# Side-chain swaps in a nanobody modelled against the ribonuclease VapC

Target, ribonuclease VapC from the TACK group: MSELYLFDASAIINLLKRGSVRTLARGATINLVVYEALNAVWKEHALLGNIDGETARRLVEVLAEVFEAMDVRSIHGLEEKVFENAVKLRLTVYDSSYVTYAAENGLTLVSDDEKLLERVRDVVNVKRSVEVLRETVAR

Starting nanobody: QVQLQESGGGLVQPGGSLRLSCAASGTDERPVFMGWYRQAPGKERELVASISIRGRTYYAESVEGRFTISRDNVKNTLYLQMNSLKPEDTAMYYCRDIIRGSWGQGTQVTVSS

The site was largely helical. Its nonpolar residues, including Leu16, Val21, Leu59 and Val62, lay among charged ones: Lys17, Arg18, Glu54, Arg58, Glu61 and Glu65. All structures and binding outcomes below came from computation, not measurement.

Both chains are numbered sequentially, without an antibody scheme. Swapped residues are the nanobody's, and their contact partners are VapC's. Each design was made from, and compared with, the best so far, called the template.

## Val32 to Ser, Arg96 to Lys, Ile98 to Asp

Val32 in CDR1 rested against Leu16, Gly19 and Val21. In CDR3, Arg96 grazed Asn50, Ile51 and Thr55, and Ile98 grazed Thr55. The design underperformed severely in silico and could not be placed reliably. Making two nonpolar side chains polar may have been costly.

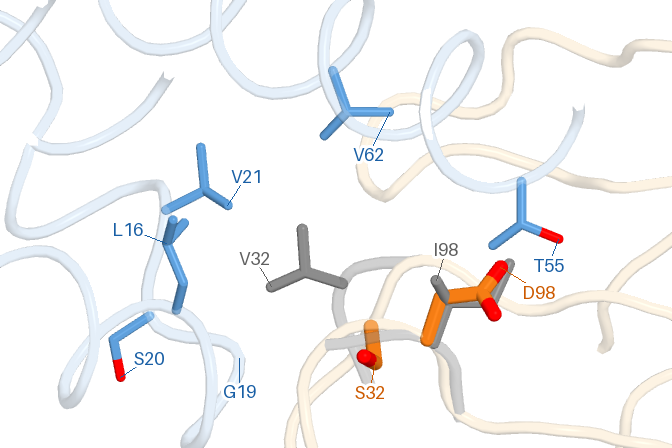
Val32 to Ser and Ile98 to Asp, overlaid on the template's pose near target Leu16, Val21 and Thr55, with old side chains gray, new ones orange and target residues blue. These views use one predicted model apiece and draw its polar contacts as dashes; the text goes by what most predictions agree on, which may be fewer bonds.

## Arg30 to Met, Ser52 to Asn, Arg96 to Val

Arg30 in CDR1 lightly touched Arg18 and Gly19, Ser52 in CDR2 brushed Val62 and Glu65, and Arg96 remained marginal. The modelled interaction got weaker. Asn52 hydrogen-bonded to Glu65, but Met30 and Val96 made no lasting contact, and the nanobody's Glu29 lost its salt bridge to Arg18.

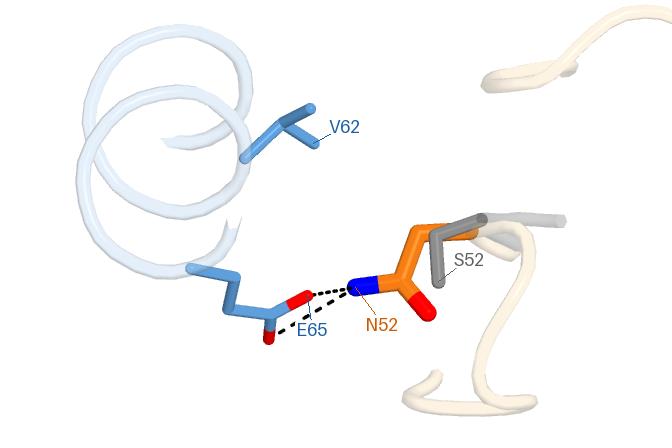
Ser52 to Asn, with target Val62 and Glu65.

## Ile53 to Phe

Ile53 in CDR2 leaned on Val21. This swap was predicted to improve binding greatly, and the design became the template. Phe53 also reached Val62, Glu65 and Val66, so the larger ring probably covered nonpolar surface that isoleucine left exposed. The nanobody's Ser52 gained a hydrogen bond to Glu65 and its Arg54 a salt bridge to Glu68, while its Arg56 lost one to Glu65.

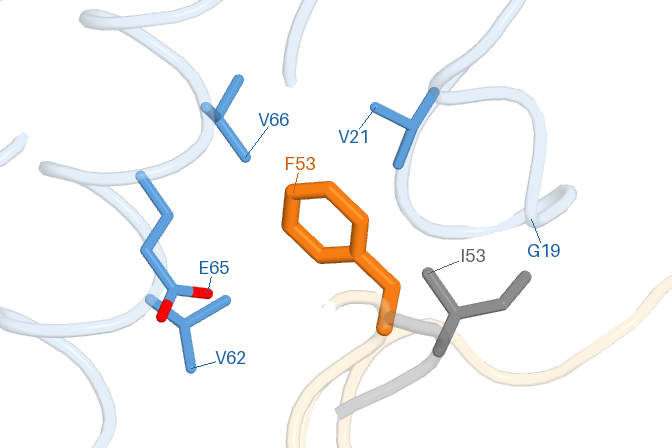
Ile53 to Phe, with target Val21, Val62, Glu65 and Val66.

## Phe53 to Trp, Arg54 to Lys

Phe53 covered its new patch, while Arg54 lay along Glu65 and paired with Glu68. The swaps were predicted to be neutral and were not kept. Trp53 exchanged Val62 for Ala69, and Lys54 retained only Glu65. The patch apparently tolerated another large aromatic.

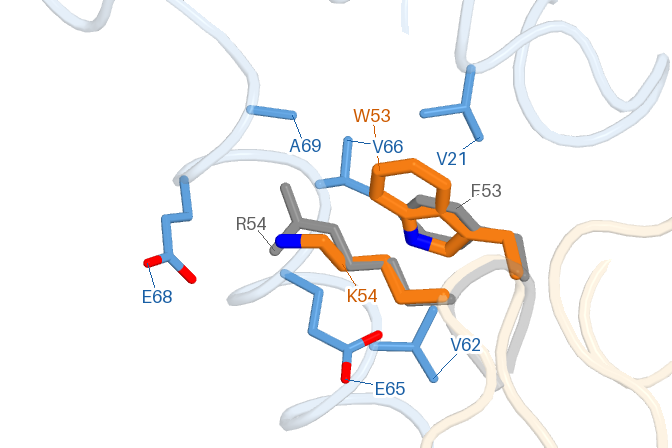
Phe53 to Trp and Arg54 to Lys, with target Val21, Glu65, Glu68 and Ala69.

## Tyr58 to Glu

Tyr58 in CDR2 hydrogen-bonded to the target's Glu54 and lay against both it and Arg58. The modelled interface deteriorated sharply, leaving no dependable binding geometry. Glutamate removed the ring and probably brought like charges together near Glu54.

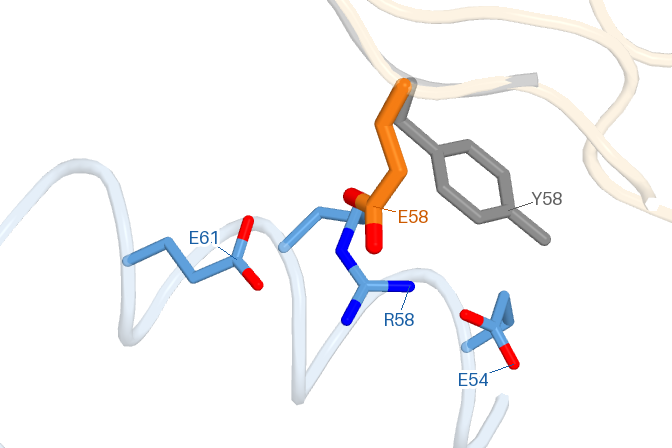
Tyr58 to Glu, overlaid on the template's pose, with target Glu54, Arg58 and Glu61.

## Ser52 to Pro, Tyr58 to Asn

Ser52 hydrogen-bonded to Glu65, and Tyr58 to Glu54. Replacing both was predicted to be highly deleterious, and the placement became uncertain. The ring was again missing, although proline could also have distorted CDR2.

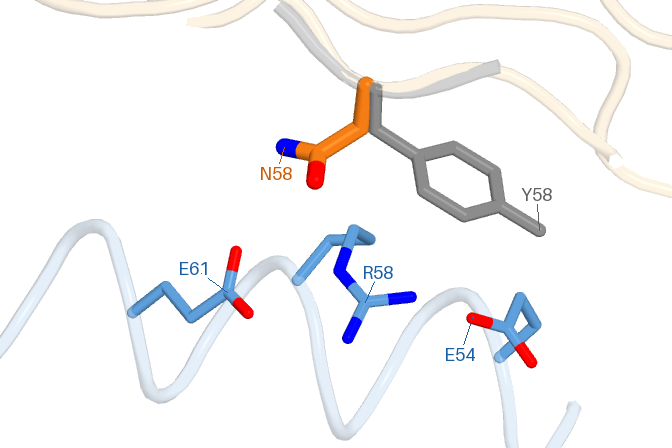
Tyr58 to Asn, overlaid on the template's pose, with target Glu54, Arg58 and Glu61.

## Phe53 to Asn, Arg96 to Tyr

Phe53 spanned Val21, Val62, Glu65 and Val66, whereas Arg96 only skirted Asn50, Ile51 and Thr55. The design fell far below the template in silico, with no trustworthy pose. A small amide likely suited the valines poorly, but Tyr96 may have contributed.

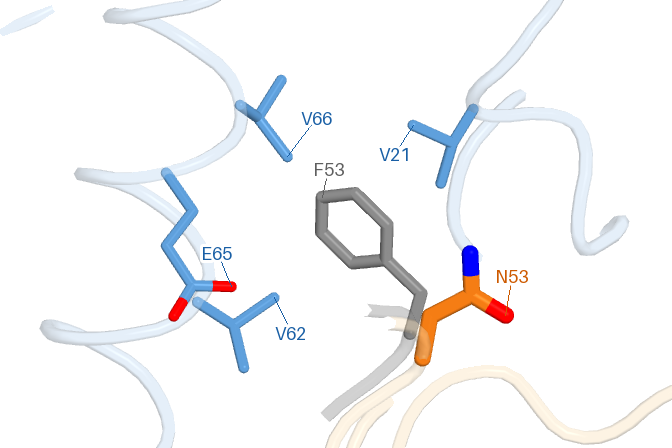
Phe53 to Asn, with target Val21, Val62, Glu65 and Val66.

## Arg30 to Ser, Phe53 to Leu, Arg56 to Phe

Arg30 grazed Arg18 and Gly19, Phe53 covered the valines, and Arg56 in CDR2 contacted Glu65 and salt-bridged to Glu61. Predicted binding was badly impaired. Ser30 stayed marginal, Leu53 kept only Val21, and Phe56 only Glu65. The nanobody's Ser52 and Arg54 also lost their contacts, suggesting that CDR2 had loosened.

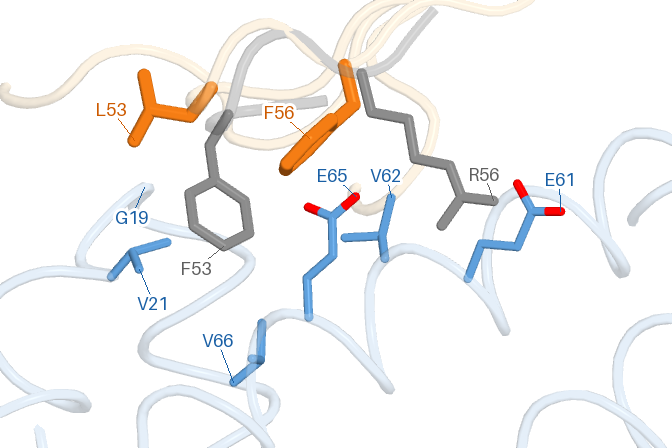
Phe53 to Leu and Arg56 to Phe, with target Val21, Glu61, Val62 and Glu65.

## Phe33 to Leu, Arg54 to Ser

Phe33 in CDR1 sat against Arg58, Leu59 and Val62, and Arg54 met Glu65 and Glu68. The modelled interface improved, and this design became the template. Leu33 kept the same partners, while Ser54 hydrogen-bonded to Glu65. The nanobody's Leu47 now reached Arg58 and its Ile98 reached Leu59, perhaps because smaller side chains allowed closer seating.

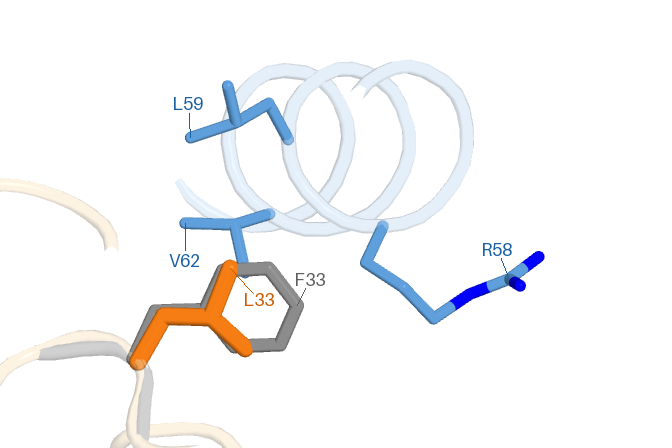
Phe33 to Leu, with target Arg58, Leu59 and Val62.

## Ser50 to Leu, Ile98 to Tyr

Ser50 in CDR2 just reached Arg58, and Ile98 rested on Leu59. The enlargements were predicted to be strongly deleterious, and no convincing complex emerged. Either could have crowded the target helix.

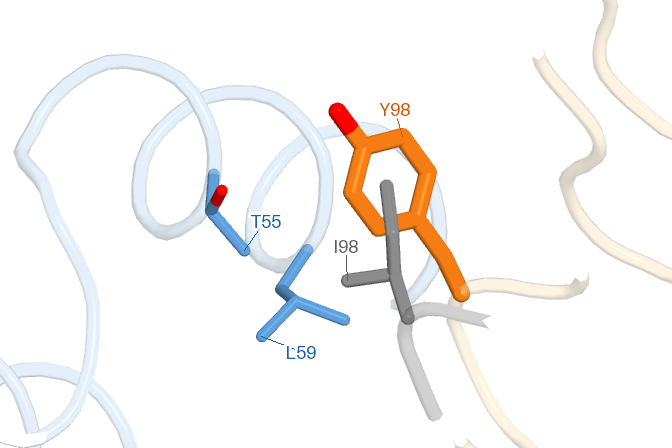
Ile98 to Tyr, with target Thr55 and Leu59.

## Glu29 to Gly

Glu29 in CDR1 lay against Arg18. The modelled interaction was essentially unchanged, and the template stood. Gly29 only brushed Arg18 and Gly19, but the nanobody's Asp28 formed a salt bridge with Arg18, possibly compensating.

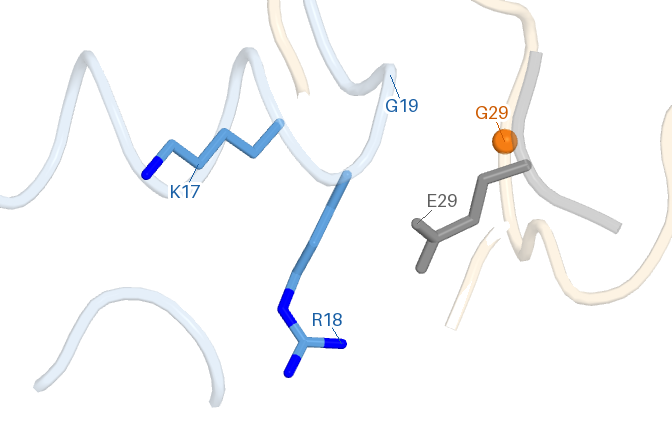
Glu29 to Gly, with target Lys17, Arg18 and Gly19.

## Ser54 to Arg

Ser54 hydrogen-bonded to Glu65. Restoring arginine was predicted to impair binding. Arg54 lay along Glu65 and recovered the Glu68 salt bridge, which apparently did not repay the lost hydrogen bond. Serine was thus favored here, at least alongside the nanobody's Leu33.

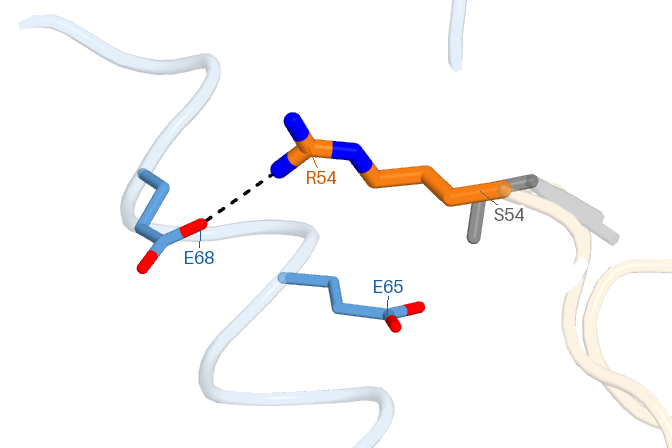
Ser54 to Arg, with target Glu65 and Glu68.

## Leu33 to Ser, Ile98 to Val

Leu33 contacted Arg58, Leu59 and Val62, and Ile98 shared Leu59. The modelled interaction became much weaker. Val98 still met Leu59, but Ser33 only skimmed Val62, and the nanobody's Arg56 lost Glu61. Reduced nonpolar contact at position 33 was the likelier cause, though it was not tested alone.

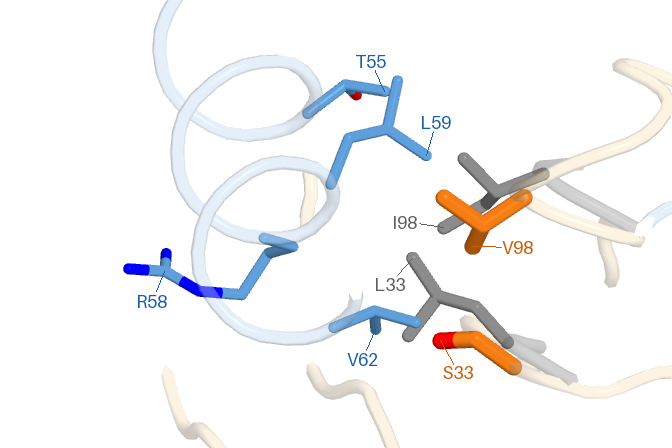
Leu33 to Ser and Ile98 to Val, with target Arg58, Leu59 and Val62.

## Ser50 to Arg

Ser50 made only slight contact with Arg58. The design underperformed by a wide margin in silico. Arg50 salt-bridged to Glu61 but pressed against the like-charged Arg58. The nanobody's Leu33 lost Leu59, and its framework residues Tyr37 and Leu47 lost Thr55 and Glu54, respectively. Bulk and repulsion probably shifted the interface.

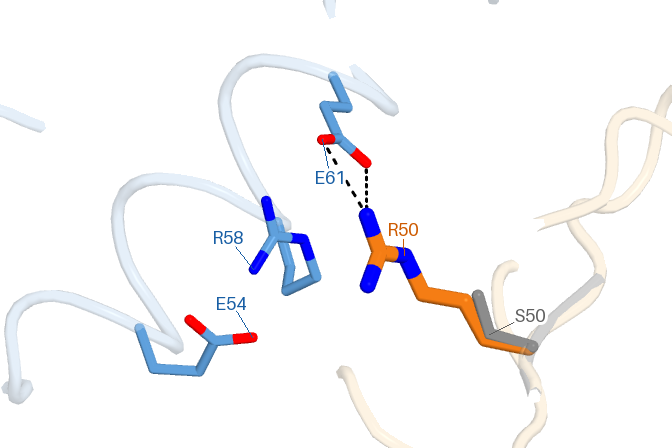
Ser50 to Arg, with the old binder overlaid on the new pose near target Glu54, Arg58 and Glu61.

## Ile98 to Trp, Arg100 to Tyr

Ile98 touched Leu59, while Arg100 in CDR3 lay along Lys17 and hydrogen-bonded to its backbone. A large deterioration of the modelled interface followed. Trp98 retained Leu59, but Tyr100 only grazed Lys17. The lost hydrogen bond, added bulk, or both could have been responsible.

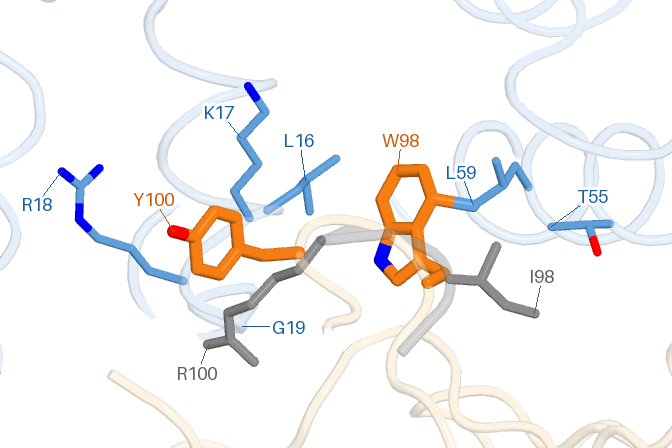
Ile98 to Trp and Arg100 to Tyr, with target Lys17, Thr55 and Leu59.

## Phe53 to Leu, Tyr58 to Phe

In this template, Phe53 contacted Val21, Glu65 and Val66, while Tyr58 lay on Arg58 and hydrogen-bonded to Glu54. The pair was predicted to be deleterious. Leu53 merely brushed Gly19 and Val21, again seeming too small for the patch. Phe58 contacted both Glu54 and Arg58 but lacked the hydroxyl needed for the hydrogen bond.

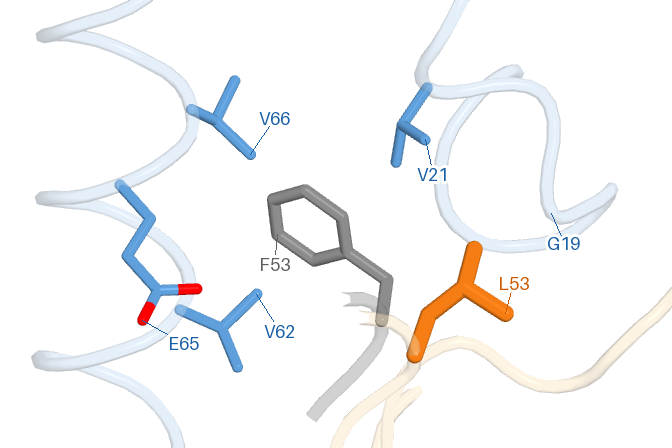
Phe53 to Leu, with target Val21, Val62, Glu65 and Val66.

## Glu29 to Trp

Glu29 still rested on Arg18. The swap was predicted to be neutral and was not kept. Trp29 found no steady partner. With glycine also tolerated, this position appeared to contribute little.

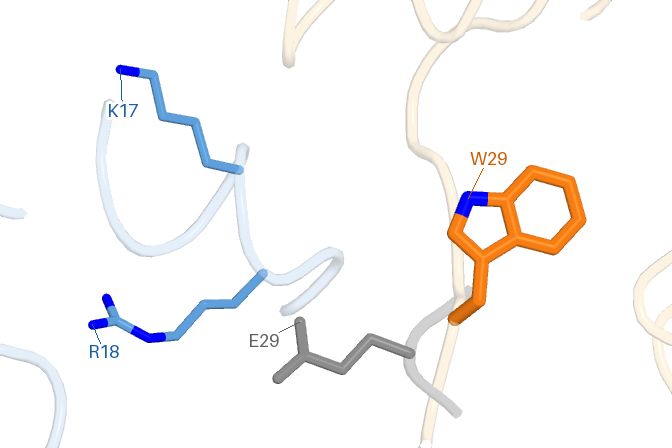
Glu29 to Trp, with target Lys17 and Arg18.

## Glu29 to Gly, Arg30 to Asp, Ser52 to Ala

Glu29 contacted Arg18, Arg30 grazed Gly19, and Ser52 hydrogen-bonded to Glu65. The design outperformed the template in silico and replaced it. Gly29 and Asp30 stayed marginal, and Ala52 gave up the hydrogen bond, so the contacts did not explain the gain. Removing positive charge near the target's Lys17 and Arg18 may have helped.

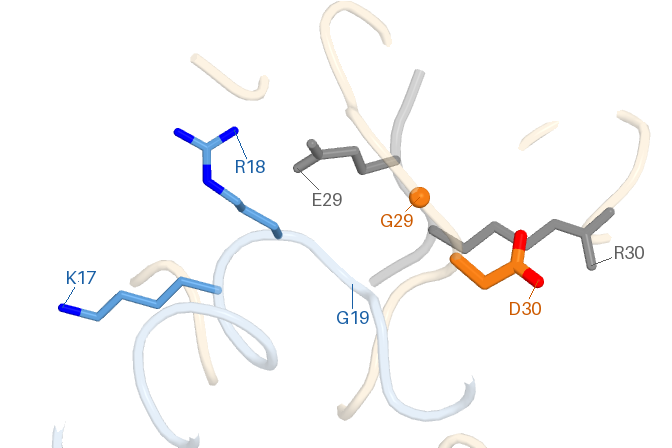
Glu29 to Gly and Arg30 to Asp, with target Lys17, Arg18 and Gly19.

## What the predictions favored

That last design was the best overall, with a confidently modelled interface and predicted binding far better than at the start. It carried Glu29 to Gly, Arg30 to Asp, Phe33 to Leu, Ser52 to Ala, Ile53 to Phe and Arg54 to Ser.

Final nanobody: QVQLQESGGGLVQPGGSLRLSCAASGTDGDPVLMGWYRQAPGKERELVASIAFSGRTYYAESVEGRFTISRDNVKNTLYLQMNSLKPEDTAMYYCRDIIRGSWGQGTQVTVSS

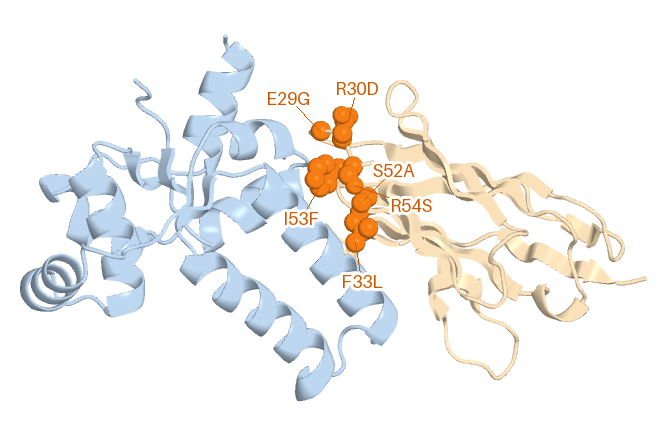
The final complex, with VapC pale blue, the nanobody pale orange and side chains differing from the start as orange spheres.

The predictions favored a large aromatic at nanobody position 53, over the target's Val21, Val62 and Val66. Medium-sized nonpolar side chains supplied much of the remaining contact: Val32 and Ile99 against Leu16, and Leu33 and Ile98 against Leu59.

Among polar contacts, they favored Tyr58 against the target's Glu54 and Arg58, and Ser54 bonded to Glu65. The best design also joined Asp28 to Arg18, Tyr37 to Thr55, Arg56 to Glu61 and Arg100 to the Lys17 backbone, although none of these was tested alone. Nanobody position 29 was permissive.

The predictions argued against arginine at nanobody positions 50 and 54, despite the salt bridges gained, and against glutamate at 58. With less certainty, because the swaps were combined, they also disfavored bulk at 50 or 98, leucine at 53, and small polar residues at 32, 33, 53 or 98.